A helical minibinder for an archaeal Endonuclease V

The chemical problem at this site on Endonuclease V, from a Thorarchaeota archaeon, is that carboxylates and hydrophobic side chains share one surface. Covering nonpolar groups generally pays, but a charged group stripped of water needs a new partner, and a binder has to manage both at once.

Target: MKLELKDEQERLRDRVICTDHNIQNRTHVTGVDVSYHDDMAFGAAVTLDIDDNSVLGETQISVSEVREYIPEQFYLREGPVLERLLAEHKVTGPVLVDANGILHPRRFGLASHIGVRLNIVTIGVAKTLLLGQAQERINDTARIIDKGELVGMALWLGQRETPLYVSVGHRISLHSAVAIVRASSFPSYPEPLQLADRLSRENRRLHLADVKSAALED

Starting binder: ERFALPVPRRVFRYLLALVRRQEGPERAREAEALADRDGTTLRLTPADLRLAYRVLKRAYHAREIRNYREVIRFMRAVQRAIEEEHARRR

Here is the predicted structure of the unmutated complex.
């Protein structure tokens, strides 16, 4: 299991593209998120026009019998849910994922997995630093270096004391990824991710309410 | 339908200046009618909410915001109204 995951990651990571490749609409930004209860997953995707906060599309899915959570194998649990979600959701611009891209021990985090497998523009946005060292802060950013390699950018938004950690997923430069995350955010977090998180959790909450109501009727 | 949002007079004047610069003088003139008699409450359609959000967000990212705390508070109120309007359609 661990060996097969590493082998797949090694084969696919060479396909990651860290330069801008035909980003057709930088203002139509999709956020995705997944919430879990027991063996179920509740995925949500929200596309915003980030200029005026118009919701251009929303997609929700529920998936049963998902894999058990294994900390070092995030992709095995959440990846298939996101792939099914994004097969249904029309993606016309960058996709923000609440996970790392190349800011990862194998330079192939969940955001990169999804980007390569679906051949879409993806950006990783994480709230904690997985690895590497932030360099000196210049204005609202700091470079994240790991083993001499630039793997991401710390980005301070609004009045937050702690930064977000932005990394390339696929088919985008780090510079463009940071610009899109900044433009997607008000005041201190990307609005597409915030809305996707709310939608996924509301779907889960409604499911739990339905299960409780059915049990009481018995 | 219209959303009633309180606004400090100087924030409204700033909003009008942004609309004039970004959208033109005719759109700014139309926006003058959004305020009540005292200029302390705006009545905004969903399209007006999106216009206000767009012009203020552009200024926010360009680091041009005047009266920062008051403007950010107003932008959050606009954001909440946009989210509320969308939730009603859901």
């Amino acid at each position: 299991m661990k060996l097969e995951l590493k082998d797949e990651q090694e084969r696919l990571r060479d396909r990651v593209i860290c330069t801008d490749h035909n980003i057709q609409n930088r203002t139509h930004v999709t956020g995705v998120d997944v919430s879990y209860h027991d063996d179920m997953a509740f995925g949500a995707a929200v596309t915003l026009d980030i200029d005026d906060n118009s919701v251009l599309g929303e997609t929700q899915i529920s998936v049963s019998e998902v894999r058990e959570y294994i900390p070092e194998q995030f992709y095995l649990r959440e990846g298939p849910v996101l792939e099914r979600l994004l097969a249904e959701h029309k993606v016309t611009g960058p996709v923000l994922v609440d996970a790392n891209g190349i800011l990862h021990p194998r330079r192939f985090g969940l955001a990169s997995h999804i980007g390569v497998r679906l051949n879409i523009v993806t950006i990783g946005v994480a709230k904690t630093l997985l690895l590497g060292q932030a360099q000196e802060r210049i204005n609202d950013t700091a470079r994240i270096i790991d083993k001499g390699e630039l793997v991401g950018m710390a980005l301070w938004l609004g009045q937050r004391e702690t930064p977000l950690y932005v990394s390339v997923g696929h088919r985008i430069s780090l510079h463009s990824a940071v610009a899109i995350v900044r433009a997607s955010s008000f005041p201190s977090y990307p609005e597409p991710l915030q809305l996707a998180d709310r939608l996924s959790r509301e779907n889960r909450r409604l499911h739990l309410a339905d299960v409780k109501s059915a049990a009481l009727e018995d | 339908e219209r959303f009633a949002l309180p606004v400090p007079r100087r924030v409204f004047r700033y909003l009008l200046a942004l609309v004039r610069r970004q959208e033109g003088p005719e759109r700014a003139r139309e926006a003058e009618a959004l305020a009540d008699r005292d200029g302390t409450t705006l009545r905004l359609t969903p399209a007006d909410l999106r216009l206000a959000y767009r012009v203020l967000k552009r200024a926010y990212h360009a680091r041009e915001i005047r009266n920062y705390r008051e403007v950010i508070r107003f932008m959050r109120a606009v954001q909440r109204a946009i989210e509320e309007e969308h939730a009603r359609r859901r």

All the structures and outcomes here are computed predictions, and none has been tested at the bench.

The 90-residue binder presents helices 3 and 4 to the target. There they meet an acidic loop around Asp52, a strand carrying Glu58, a loop with Phe186 and Pro187, and the helical residues Glu191 and Leu195. Each trial mutates the binder and is compared with the reference, the best design so far, which is initially the starting sequence.

Trial 1 is I82L, and the predicted bottom line is that binding is unaffected. Both isomers lie against the target's Asn53 from helix 4, so the position of the branch probably matters little. Some packing on the target's Phe186 and Ala183 drops out elsewhere, at no evident cost. The reference stays.

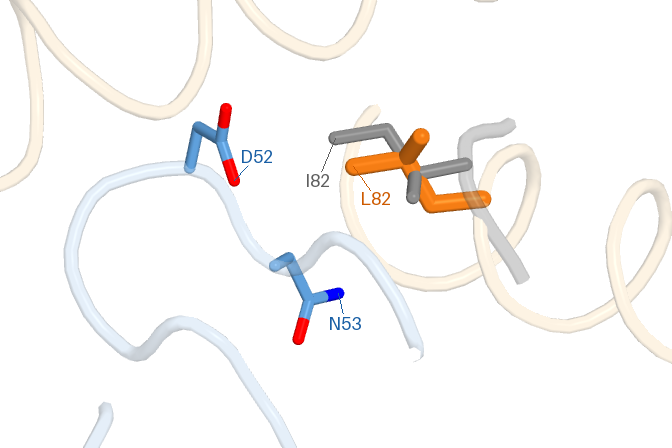
I82L beside target Asp52 and Asn53, with the old side chain gray, the new one orange and target residues blue. Here and below, any dashes link polar atoms that lie close in one sampled model; a bond that most other predictions lack is treated as absent in the text.

With Y60F/R63G/M75I/E83N applied in trial 2, predicted binding is reduced. The binder's Phe60, in helix 3, covers the target's Phe186 and Pro187 but lacks the hydroxyl that bonded to the Pro187 backbone. Gly63, in the adjoining loop, gives up a salt bridge to target Asp140, and Asn83 gives up one to target Arg198, while Ile75 still touches Phe186. The binder's Lys57 also loses its pairing with target Glu191. Several polar links go together, so none can be singled out, and the set is dropped.

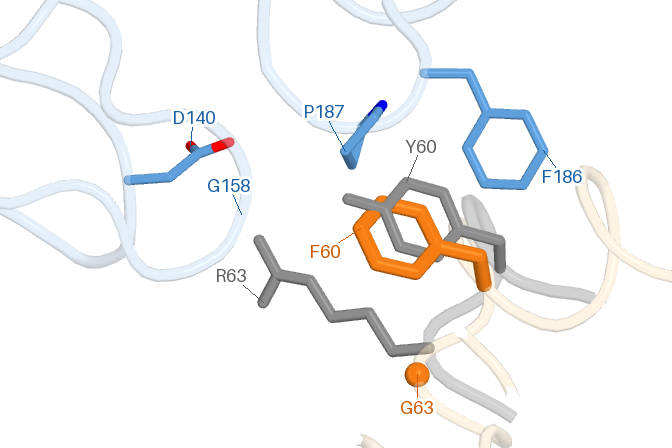
Y60F/R63G with target Asp140, Gly158, Phe186 and Pro187.

With R50K in trial 3, the modelled association seems to hold. Arginine at this helix 3 position rests on the target's Asp52 and Ser54; lysine keeps the Asp52 contact and hydrogen-bonds to Ser54. Either long cation apparently suits the acidic loop, and the reference keeps its arginine.

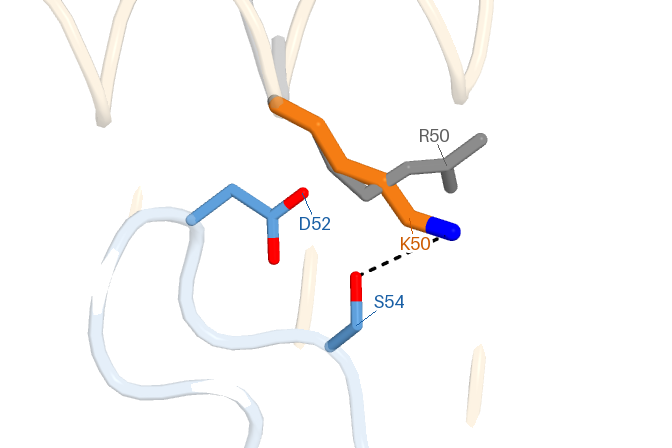
R50K next to target Asp52 and Ser54.

Trial 4 is Y60T/M75L/R76I/H86F, and its predicted effect on binding is strongly unfavorable. In the reference, the binder's Tyr60, Met75 and Arg76 gather around target Phe186, and its His86 hydrogen-bonds to target Glu58. The mutant cannot be placed reliably, so there are no new contacts to read. Reshaping so much of the Phe186 surroundings at once may be the trouble, and the mutant is discarded.

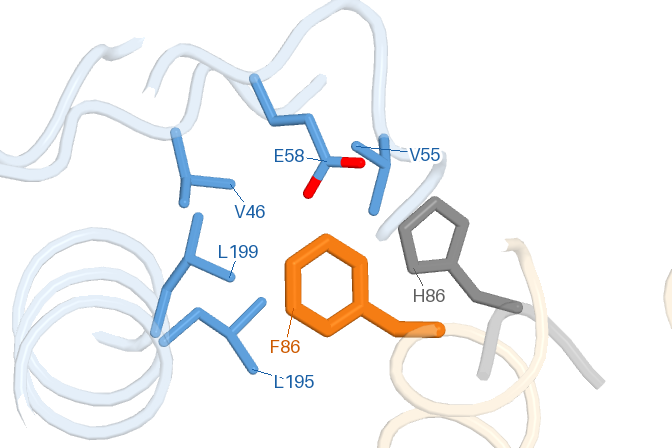
H86F near target Val55, Glu58, Leu195 and Leu199.

In trial 5, R50K/Y60F/R63G/N67Y seems to diminish predicted affinity. The binder's Lys50 still touches target Asp52, and loop position 67 makes no lasting contact as asparagine or tyrosine. As in trial 2, the links to the target's Pro187 backbone and Asp140 disappear, as does the salt bridge from binder Lys57 to target Glu191. Since R50K alone is neutral, suspicion falls on Y60F/R63G. Nothing is kept.

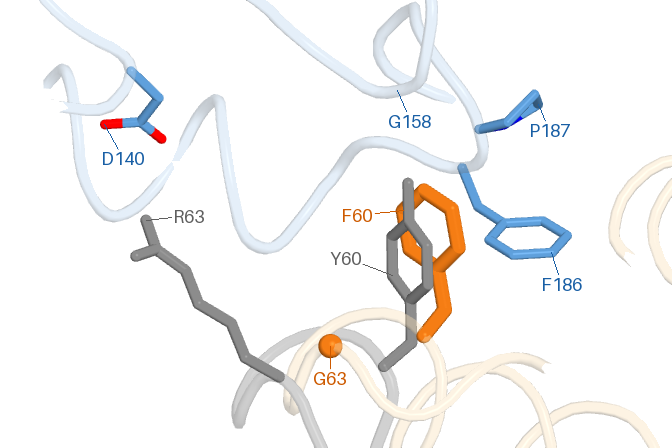
Y60F/R63G against the target's Asp140, Phe186 and Pro187.

For trial 6, R50N/R54K/H61W/E83D, the prediction comes down to much poorer binding. The binder's Arg50 and Arg54 originally lie along the acidic loop, His61 sits on target Ala183, and Glu83 reaches target Arg198. No dependable complex emerges for the mutant. Tryptophan could be too bulky beside Ala183, and the shorter side chains could fall short of their partners, but both ideas are conjecture. The reference is unchanged.

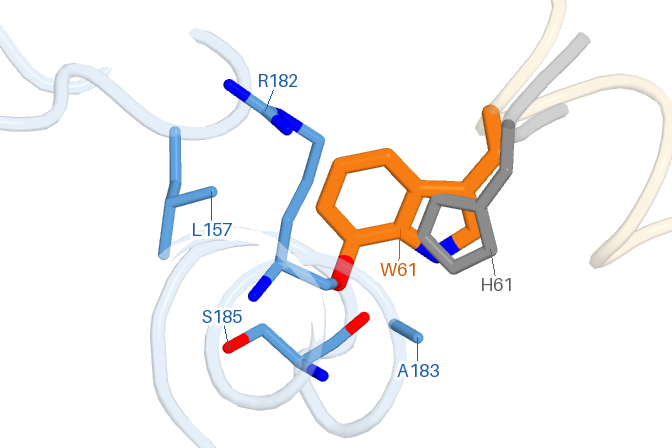
H61W among target Leu157, Arg182, Ala183 and Ser185.

With Y60F/R63G/Q79F/H86Y in trial 7, the model expects weaker binding. Positions 60 and 63 lose the same links as before. On helix 4, the binder's Gln79 hydrogen-bonds to target Glu191, whereas Phe79 lies over that carboxylate, and over Asn53 and Leu195, with nothing to donate. Tyr86 retains the packing on target Val55 and Glu58 but not the histidine's hydrogen bond. Covering a charge with a plain ring is plausibly costly, although Y60F/R63G confounds the comparison. This set is also left behind.

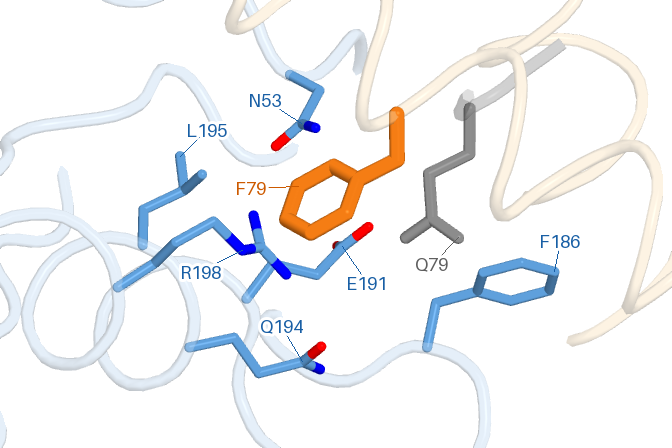
Q79F with target Asn53, Phe186, Glu191, Leu195 and Arg198.

With I72V/Q79R/H86Y/A87R in trial 8, the computed association seems to improve. Where glutamine offered a neutral hydrogen bond, the binder's Arg79 forms a salt bridge with target Glu191 and also bonds to Gln194 and the Phe186 backbone, despite coming close to the like charge of target Arg198. Tyr86 now bonds to the backbone of target Glu58, Val72 stays on Phe186, and Arg87 has no steady partner. Arg79 is an attractive explanation, but it is not tested alone. All four mutations enter the new reference.

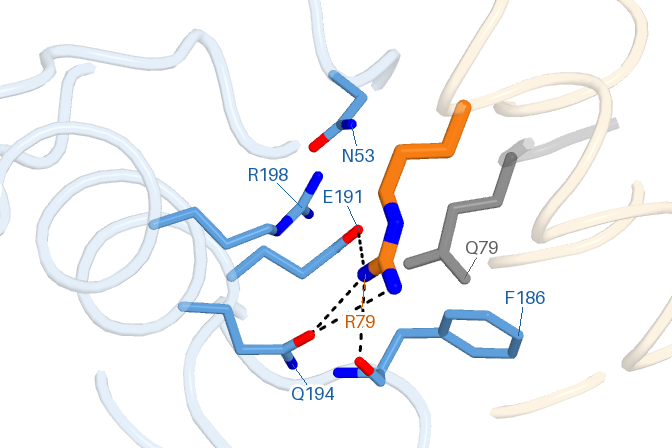
Q79R amid target Asn53, Phe186, Glu191, Gln194 and Arg198.

Trial 9, Y53G/M75F/R76P/E83K, has a heavily unfavorable effect on predicted binding. The mutations remove the binder's Tyr53, which bonds to target Glu191, and replace the side chains touching target Phe186, Pro187 and Arg198. The model finds no convincing arrangement for the pair. Glycine and proline both tend to destabilize helices, and here one lands in each binding helix, so the scaffold itself may suffer. The reference stands.

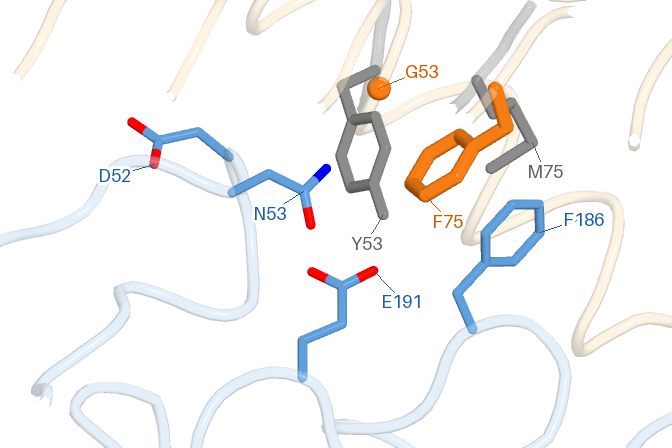
Y53G/M75F with target Asp52, Asn53, Phe186 and Glu191.

In trial 10, E83V seems to enhance predicted affinity. The binder's glutamate touches target Leu195 and pairs with Arg198; valine keeps only the leucine contact. Meanwhile the binder's Arg87 picks up a salt bridge to target Glu58, and its Lys57 and Arg79 gain hydrogen bonds to target Asn53, though a few contacts elsewhere lapse. I infer that a small nonpolar group suits Leu195, and that removing a carboxylate one helical turn from Arg87 may free that arginine for the target. The salt bridge to Arg198 is dispensable in this setting, and Val83 joins the reference.

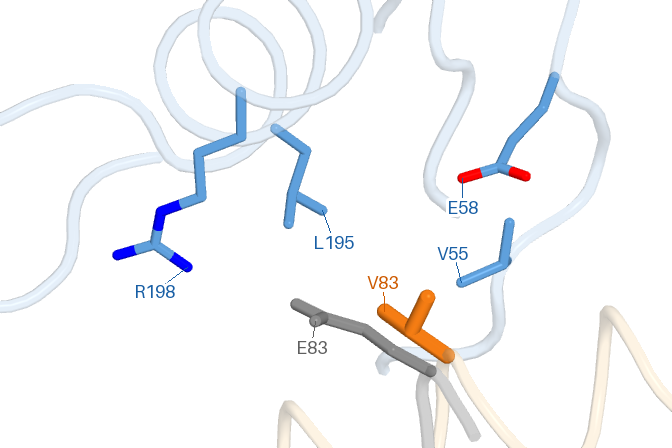
E83V near target Val55, Glu58, Leu195 and Arg198.

Trial 11 is P46Y, and the upshot is no predicted change in binding. The proline, in helix 3, is clear of the target, and tyrosine only grazes target Ser54 and Val55. The binder gains contacts with target Asp51 and Asp52 but loses the recently formed hydrogen bonds to Asn53, perhaps an even trade. Proline remains.

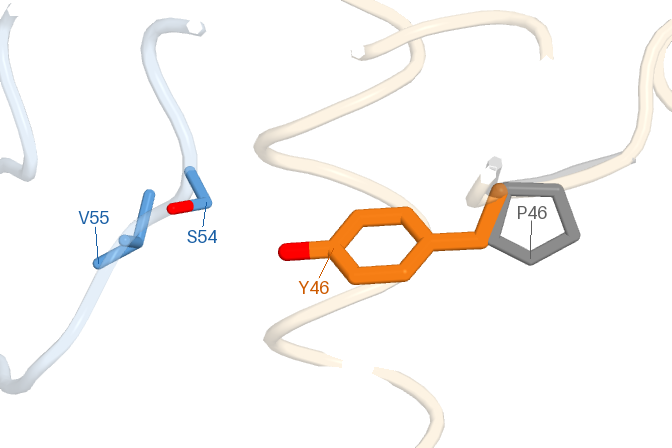
P46Y beside target Ser54 and Val55.

With R50K/Y68E/I82N/R87D applied in trial 12, binding is expected to be greatly reduced. The binder's Asp87 puts a negative charge beside target Glu58, where arginine made a salt bridge, and that repulsion is the most obvious suspect. Asn82 bonds to the backbone of target Asn53, which isoleucine only brushed, but the binder's Lys57 and Arg79 lose their bonds to that residue. Lys50 shifts from target Ser54 to Asp52. Position 68 stays off the interface, although an effect on the fold is possible. None of these is adopted.

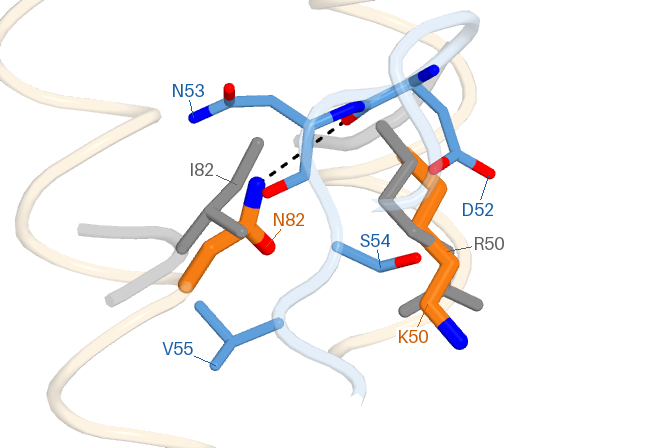
R50K/I82N along target Asp52, Asn53, Ser54 and Val55.

With Y60V in trial 13, the association seems to hold in the prediction. Valine still packs against target Phe186 while giving up both the Pro187 contact and the bond to its backbone. The tyrosine hydroxyl is therefore probably not essential. That makes R63G a likelier contributor to the earlier Y60F/R63G losses, though it is never isolated and the reference has since changed. Tyr60 is retained.

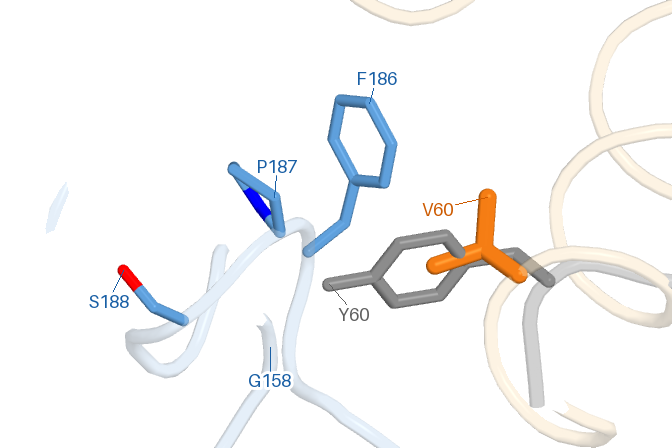
Y60V with target Gly158, Phe186, Pro187 and Ser188.

Trial 14 is Y53S/Y68T/R76Y/Y86F, whose predicted effect on binding is essentially nil. The binder's Ser53 touches target Asp52 and no longer bonds to Glu191, Tyr76 settles on target Pro187 where arginine made only glancing contact, and position 68 remains out of reach. Phe86 covers target Val55, Gly57 and Glu58 as tyrosine did, without the backbone hydrogen bond. The ring thus seems to matter more than its hydroxyl, although gains and losses may be cancelling. The reference carries on as it is.

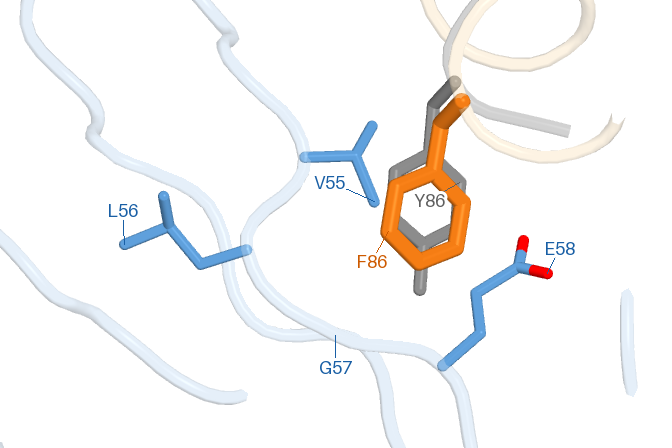
Y86F over target Val55, Leu56, Gly57 and Glu58.

In trial 15, Y53L/M75A/R79E/Y86Q seems to diminish predicted affinity sharply. No trustworthy complex is obtained, so only the old contacts can guide us. The binder's Glu79 would put an acid where arginine paired with target Glu191, Ala75 would offer less cover for target Phe186, and Gln86 would take the ring off the target's strand. The charge reversal is a plausible cause, but its share cannot be separated. The set is not carried forward.

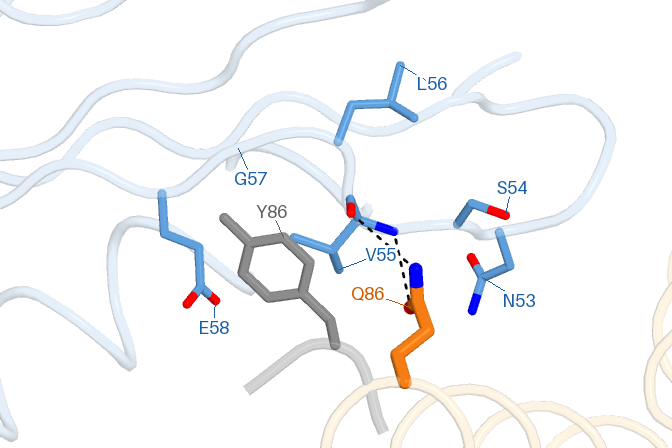
Y86Q with target residues Asn53 through Glu58.

The best design overall is the reference from trial 10, which carries I72V/Q79R/E83V/H86Y/A87R. It is predicted to bind far better than the starting design, and its interface is modelled with confidence.

Final binder: ERFALPVPRRVFRYLLALVRRQEGPERAREAEALADRDGTTLRLTPADLRLAYRVLKRAYHAREIRNYREVVRFMRAVRRAIVEEYRRRR

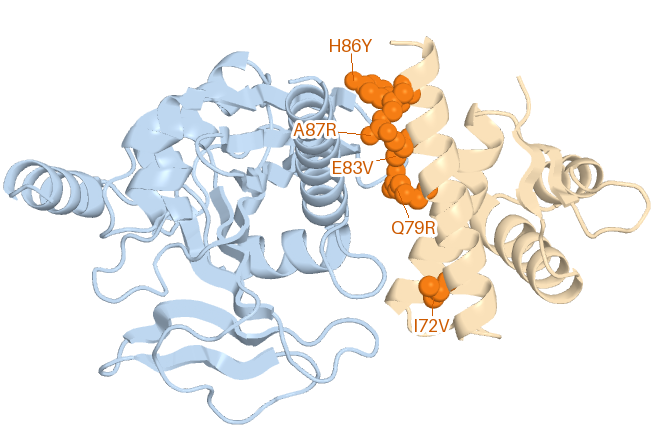
The whole final complex, with the target pale blue, the binder pale orange and the side chains that differ from the start as orange spheres.

For this target, the predictions favor cations facing the carboxylates: binder Lys57 and Arg79 at target Glu191, and binder Arg87 and Arg90 at target Glu58. They favor nonpolar cover for target Phe186 from binder positions 60, 72 and 75, where valine serves as well as tyrosine at 60 and every design lacking Met75 fares worse, always alongside other mutations. Target Leu195 is well served by valine at binder position 83, the one gain traced to a single mutation, and the strand from Val55 to Glu58 by an aromatic ring at 86. Binder positions 46, 50, 53 and 82 show some latitude.

The predictions argue against acids at binder positions 79 and 87, glycine or proline within the binding helices, and the Y60F/R63G pair. These warnings all come from combined mutations, so they are less certain than the preference for valine over glutamate at position 83.